An antibody Fv against the mRNA interferase MazF

The surface that this antibody Fv covers on MazF, an mRNA interferase from Streptosporangiaceae, is made of strands and their adjoining loops. The strands present leucine and arginine side chains among others, while the loops are rich in acidic residues. All structures and binding effects described here are computed, and none has been measured.

Target sequence: MIQLRTGGVYLYSPKGIDRERLMLVISAPGVVDSRRRFVTGLSVLSASDGDTLTVPITVDGARRYVNTTQPQRLIRDWFLDHHGSLSPRELEAVRAYRRLAEDL

Starting design: VH: QVQLVQSGAEVKKPGASVKVSCKASGYTSSHAYVHWVRQAPGQGLEWMGRIIVSTGITKYAPRLQDRVTMTRDTSTSTVYMELSSLRSEDTAVYYCARTEPRTDSEYWGQGTTVTVSS VL: DVVMTQSPLSLPVTLGQPASISCKSSQSLLDSDGDTLLHWFQQRPGQSPRRLIYKASNRASGVPDRFSGSGSGTDFTLKISRVEAEDVGVYYCMQDLQYPDTFGQGTRLEIK

Predicted starting complex, target first:
Amino acid sequence: MIQLRTGGVYLYSPKGIDRERLMLVISAPGVVDSRRRFVTGLSVLSASDGDTLTVPITVDGARRYVNTTQPQRLIRDWFLDHHGSLSPRELEAVRAYRRLAEDL
Amino acid sequence: QVQLVQSGAEVKKPGASVKVSCKASGYTSSHAYVHWVRQAPGQGLEWMGRIIVSTGITKYAPRLQDRVTMTRDTSTSTVYMELSSLRSEDTAVYYCARTEPRTDSEYWGQGTTVTVSS
Amino acid sequence: DVVMTQSPLSLPVTLGQPASISCKSSQSLLDSDGDTLLHWFQQRPGQSPRRLIYKASNRASGVPDRFSGSGSGTDFTLKISRVEAEDVGVYYCMQDLQYPDTFGQGTRLEIK
């Protein structure tokens, strides 16, 4: 069982059979630390498409981009590996962009 | 710079098990996959499964999932593939392949010949 | 399972001439991040496979630029612009979009 933390970046397999991708967990600590089956996450992409609502981060020594516009419902059992955590500064940038995306 | 060295050739009887090792040396990343791929004589490549080295979480090909087990020993940088209830059609060269997504790198072991005969 | 179908299965080629190998998948190999998870491998006689092309069109390190990959969705092509003697071997396409990973049947490239 992979231990989840708010602001953590993880390897995640959609449906349990699709190719793994990186996901950032953004659920509040109370949700993450609960027995709830689901958490909320954001895609972590290898390239930015020029959208101003992506936040650059560093994961595994490489530049990645958080898509702040499409929160996804993620299943705990499909998390496979921990690839790092956002810095407080990076996490705050994601939160700011999340607020902006919701006020469209 | 990364080298994968597999254990030596094996001759087995039907019904036995075989355990093949794959040891990584040189510079390696903790966030790697090790895949096992086999090739029967004169045939193509068949994916058997993979293990995520850091967590030990596995995924197996459905055709083999009842007979294959993959494990790892992080202290020796070694991954193991065990195939049980061997049949003559399991005669093949067994390869390990290590992928490192951070650098888009891929490395292959030299192959291990497993012969299953009476 | 995603089925990968290669053609031709046997490809005799004259040295110095181009070669082209087709691979078709039973479903789109485009992932949600915009990558196409189709890869090409070469296996020379008596050797382990090696990756030539990853994500449809990217050459792996150390692969000569006479090798190129193209295609999208379900239709993919590996091209060798000028075949050399060292290119003899079997070429495989492979997808890793959805488990289990699957290979094409292989295309045996031979010099006429």

Numbering runs sequentially along each chain and follows no antibody scheme. At the start, the heavy chain lies against target Leu11, Asp60 and the stretch from Leu80 to His83, the light chain reaches target Arg21 and Leu45, and both meet the target loop from Gly16 to Glu20. Each variant is built from and compared with the best design so far, called the incumbent.

The first variant, light-chain D33E + Y99H, ranks far worse than the starting design. Light-chain Asp33 originally rests on target Leu45, while light-chain Tyr99 lies against target Ile17 and Glu20 and hydrogen-bonds to the latter. The shorter histidine may be unable to do the same, but the variant has no reliable placement on the target, and neither edit is isolated.

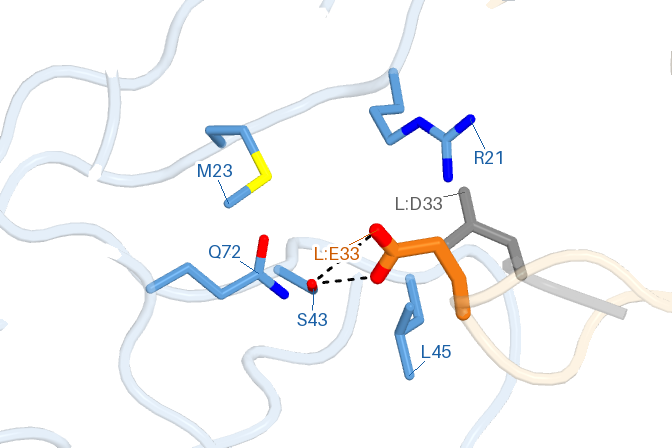
Light-chain D33E with target Arg21, Met23, Ser43, Leu45 and Gln72, showing the old side chain in gray, the new one in orange and target residues in blue. Only one of the repeated predictions is pictured each time, with dashes for its possible hydrogen bonds; the text counts only contacts that most of the models share.

Heavy-chain T103D + light-chain L37I is expected to reduce affinity sharply. Heavy-chain Thr103 has no lasting contact, whereas light-chain Leu37 leans on target Arg19. No dependable complex emerges, and these modest contacts do not explain so large a loss.

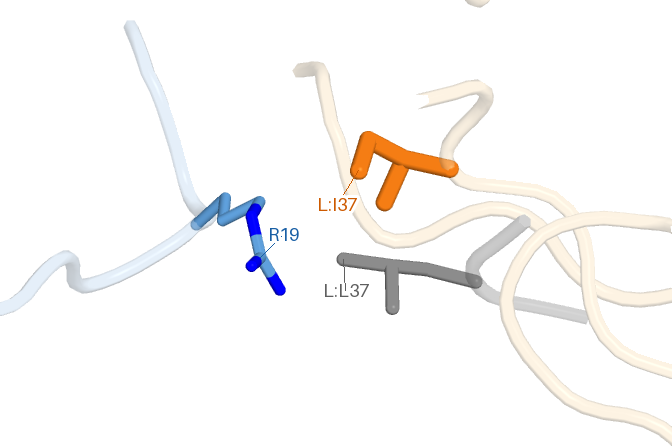
Light-chain L37I beside target Arg19.

With heavy-chain H31Y + light-chain Y99L, predicted binding is greatly reduced. Heavy-chain His31 hydrogen-bonds to target Asp81 and sits against target His83, where tyrosine may be too bulky. Leucine, for its part, lacks the hydroxyl that light-chain Tyr99 offers target Glu20. Either edit could be responsible, and the variant's own contacts are uncertain.

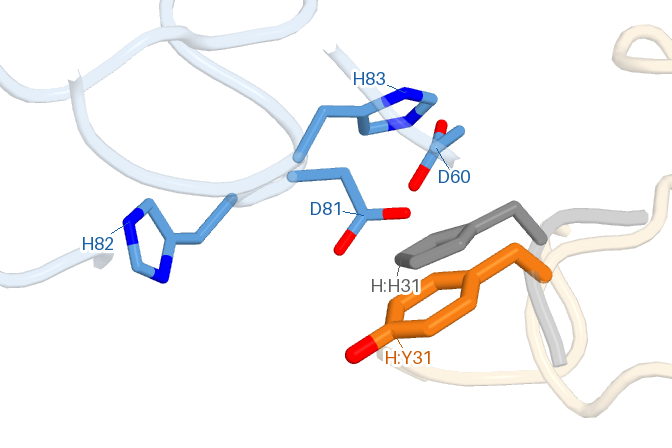
Heavy-chain H31Y, overlaid on the incumbent's pose, with target Asp60, Asp81, His82 and His83.

Heavy-chain R50M + T55L ranks far below the incumbent. Methionine cannot keep the salt bridge from heavy-chain Arg50 to target Glu20, nor can leucine reproduce the hydrogen bond from heavy-chain Thr55 to the backbone of target Leu80. Leaving the glutamate without its countercharge is a plausible cost, though no clear binding mode is available to confirm it.

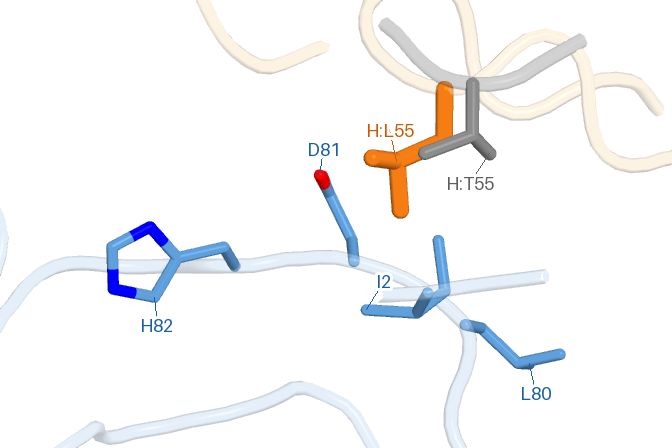
Heavy-chain T55L, overlaid on the incumbent's pose, with target Ile2, Leu80, Asp81 and His82.

For heavy-chain R50Y + light-chain D96W, the expected loss of affinity is large. In the incumbent, heavy-chain Arg50 pairs with target Glu20, and light-chain Asp96 with target Arg19. Neutral aromatic rings erase this charge complementarity and add bulk, which may be why the variant finds no settled position.

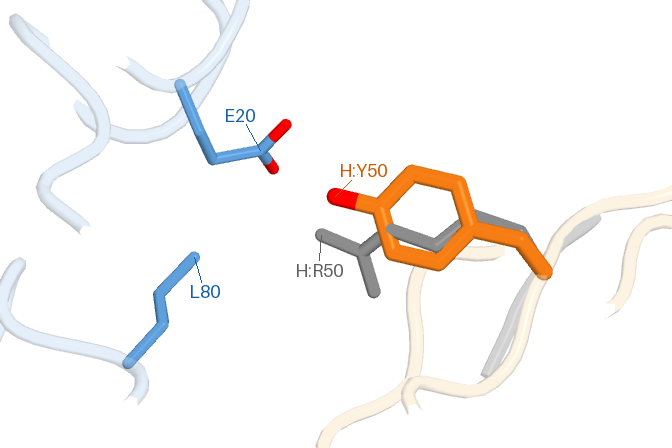
Heavy-chain R50Y, overlaid on the incumbent's pose, with target Glu20 and Leu80.

Heavy-chain H31T + R102S ranks worse, though less severely than the preceding variants. Heavy-chain His31 engages target Asp81 and His83, and heavy-chain Arg102 hydrogen-bonds to the backbone of target Asp60. Both replacements are polar but smaller, so they may fall short of these partners, although their positions remain unresolved.

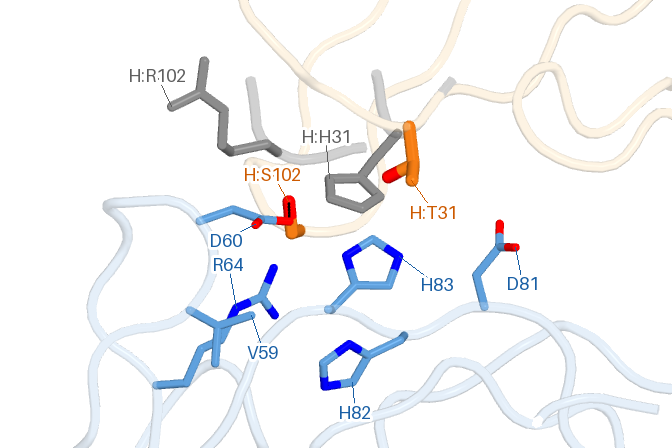
Heavy-chain H31T + R102S with target Asp60, Arg64, Asp81 and His83.

Heavy-chain T55R + P101F improves predicted binding and becomes the incumbent. Heavy-chain Pro101 has no persistent partner, but the phenylalanine replacing it settles against target Leu11 and His83, and its backbone hydrogen-bonds to target Arg64. Heavy-chain Arg55 stays against target Asp81 while giving up the hydrogen bond to target Leu80, and heavy-chain His31 gains contact with target Asp60. A ring covering unused surface is an attractive explanation, but the credit cannot be divided between the edits.

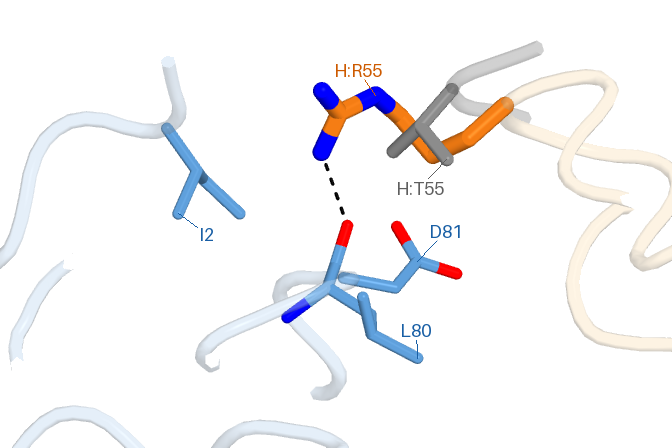
Heavy-chain T55R with target Ile2, Leu80 and Asp81.

On this background, heavy-chain R102E + light-chain D35Y is expected to reduce affinity greatly. Heavy-chain Arg102 now lies along target Asp60 and Gly61, while light-chain Asp35 only grazes target Ser46. Repulsion between the new glutamate and target Asp60 is a reasonable inference, although the variant cannot be placed reliably and the tyrosine may contribute.

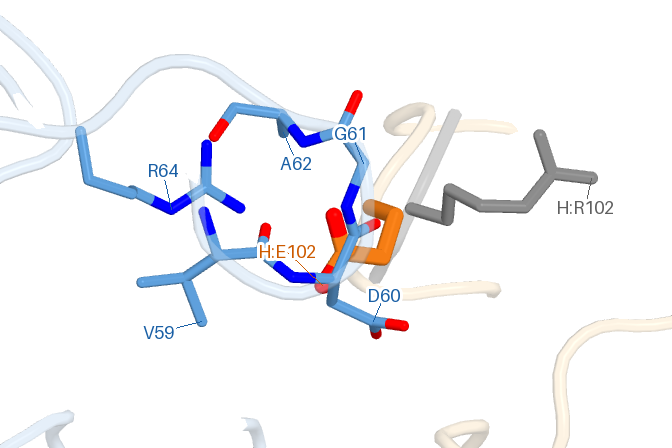
Heavy-chain R102E, overlaid on the incumbent's pose, with target Asp60, Gly61, Ala62 and Arg64.

Heavy-chain H31R + T99H ranks much worse. In the incumbent, heavy-chain His31 fits against target Asp60 and His83, hydrogen-bonding to the former and to the backbone of target His82. Heavy-chain Thr99 has no regular contact. The new complex is poorly defined, but the result hints that the histidine's site needs a particular shape more than a positive charge.

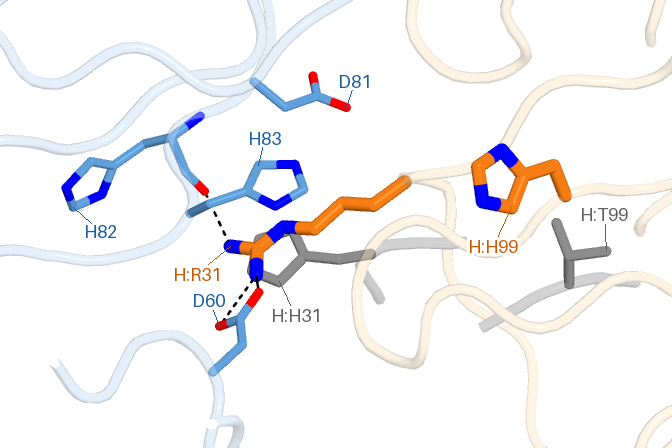
Heavy-chain H31R + T99H with target Asp60, Asp81, His82 and His83.

Heavy-chain R55I + I57N is expected to enhance affinity greatly, and both edits pass into the new incumbent. Where heavy-chain Arg55 touches only target Asp81, isoleucine also covers target Leu80. Heavy-chain Asn57 gives up its predecessor's contact with that leucine, so the nonpolar contact in effect moves along the loop, perhaps to a better angle. Elsewhere, light-chain Lys55 gains a hydrogen bond to target Ser46, and the backbone of light-chain Asp96 gains one to target Arg19. Neither edit is tested alone.

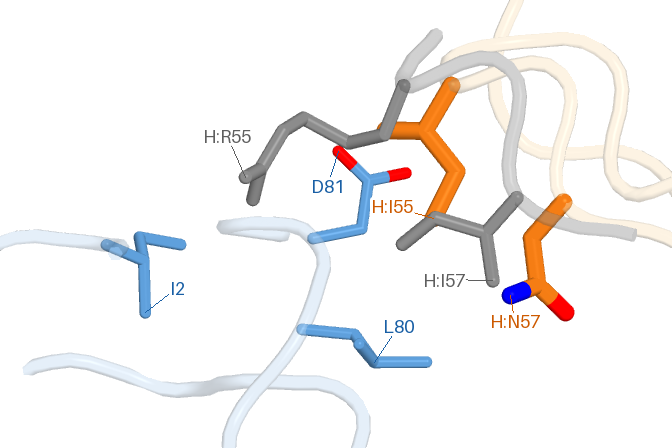
Heavy-chain R55I + I57N with target Ile2, Leu80 and Asp81.

Heavy-chain T99H + light-chain Q98K leaves predicted binding essentially unchanged, and the incumbent stays. Light-chain Lys98 keeps the glutamine's contact with target Ile17 and adds a salt bridge to target Asp18, while heavy-chain His31 no longer rests on target Asp60. Heavy-chain His99, like the threonine, does not engage the target. Its apparent tolerance here points to heavy-chain H31R as the likelier cause of the earlier loss.

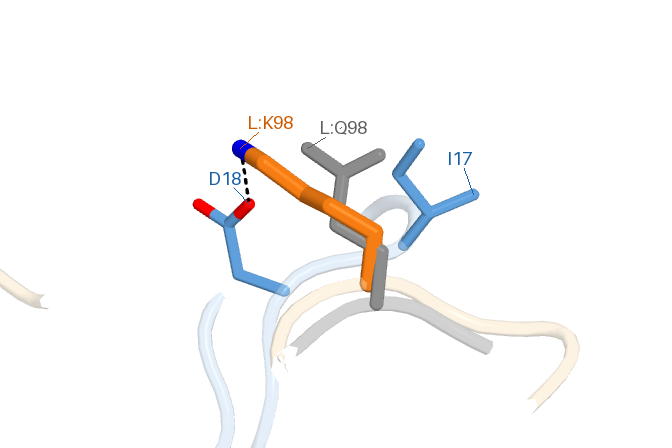
Light-chain Q98K with target Ile17 and Asp18.

Predicted binding falls steeply with heavy-chain Y33V + light-chain K55S. Heavy-chain Tyr33 lies against target Leu11 and Glu20 and hydrogen-bonds to the glutamate, whereas valine reaches neither. Light-chain Ser55 preserves the bond to target Ser46, so suspicion falls mainly on the missing tyrosine. The Fv also shifts, losing contacts with target Gly16, Leu45 and Gly61, and new ones with target Ile17, Glu20 and Leu22 apparently do not compensate.

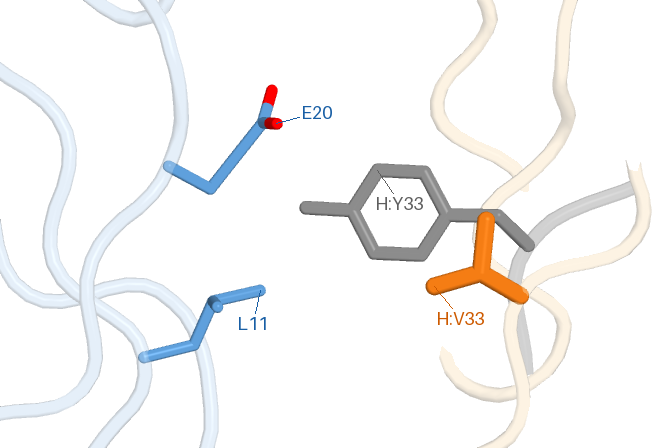
Heavy-chain Y33V with target Leu11 and Glu20.

Heavy-chain E106L + light-chain Q98K ranks about level with the incumbent and is not retained. Neither side chain at heavy-chain position 106 makes sustained contact. Light-chain Lys98 again bridges to target Asp18, while heavy-chain Arg102 loses touch with target Gly61. The bridge thus brings no net benefit in either pairing, perhaps because the attraction only just repays the cost of stripping water from the charges.

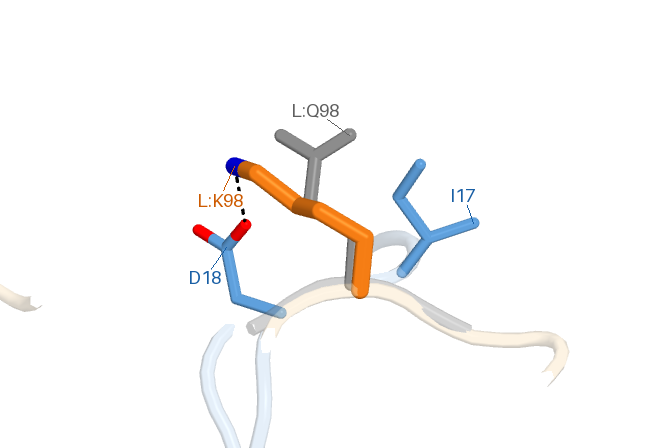
Light-chain Q98K beside target Ile17 and Asp18.

Light-chain D96W + Y99E is expected to reduce affinity by a wide margin. Light-chain Trp96 still touches target Arg19 but lacks the aspartate's backbone hydrogen bond to it. Light-chain Glu99 forfeits the tyrosine's hold on target Ile17 and Glu20 and brings a negative charge close to the latter. The Fv moves, shedding further contacts with target Gly16, Ile17 and Gly61. Repulsion and lost packing probably both play a part.

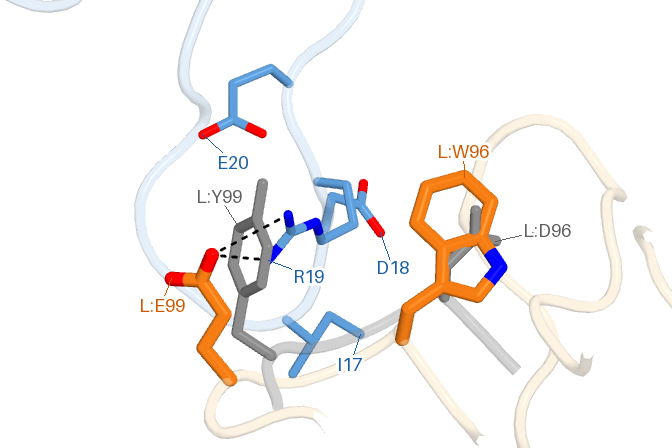
Light-chain D96W + Y99E with target Ile17, Asp18, Arg19 and Glu20.

Heavy-chain I55S + R102D ranks far worse. Serine offers little of the nonpolar surface that heavy-chain Ile55 sets against target Leu80 and Asp81, and replacing heavy-chain Arg102 with aspartate would put like charges together at target Asp60. Both explanations are inferences, since the variant yields no trustworthy bound structure.

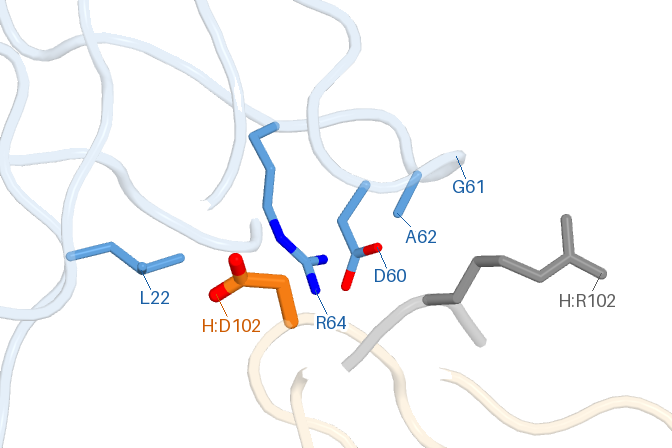
Heavy-chain R102D, overlaid on the incumbent's pose, with target Leu22, Asp60, Gly61 and Arg64.

The best design overall carries heavy-chain T55I + I57N + P101F and an unaltered light chain. It ranks far better than the start, and its predicted interface is well defined. In this model, heavy-chain Phe101 lies against target Leu22 and His83, and light-chain Asp33 forms a salt bridge with target Arg21 and a hydrogen bond with target Ser43.

Final design: VH: QVQLVQSGAEVKKPGASVKVSCKASGYTSSHAYVHWVRQAPGQGLEWMGRIIVSIGNTKYAPRLQDRVTMTRDTSTSTVYMELSSLRSEDTAVYYCARTEFRTDSEYWGQGTTVTVSS VL: DVVMTQSPLSLPVTLGQPASISCKSSQSLLDSDGDTLLHWFQQRPGQSPRRLIYKASNRASGVPDRFSGSGSGTDFTLKISRVEAEDVGVYYCMQDLQYPDTFGQGTRLEIK

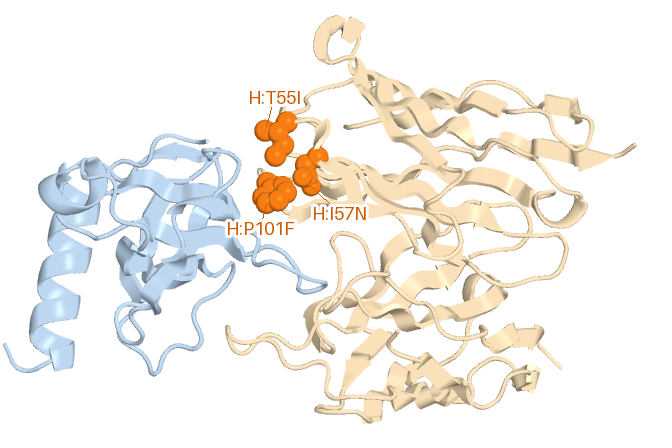
The whole final complex, with the target in pale blue, the binder in pale orange and the side chains that differ from the start as orange spheres.

The predictions favor a binder that matches the target's Gly16 to Glu20 loop in both charge and shape. Target Glu20 is met by a positive side chain, heavy-chain Arg50, and by the hydrogen-bonding rings of heavy-chain Tyr33 and light-chain Tyr99, while light-chain Asp96 meets target Arg19. Near target Asp60, they favor the compact polar ring of heavy-chain His31 and the long, basic heavy-chain Arg102. The predicted gains accompany nonpolar packing, with an aromatic ring at heavy-chain position 101 against target His83, and an aliphatic side chain at heavy-chain position 55 over target Leu80, introduced together with heavy-chain Asn57.

The predictions disfavor acidic side chains beside target Glu20 or Asp60, removal of the original charge pairs at the loop, and replacement of either interface tyrosine or of heavy-chain His31. An extra salt bridge to target Asp18 offers no evident advantage. Because every edit comes with a partner, these preferences are firmer for the combinations than for any single position.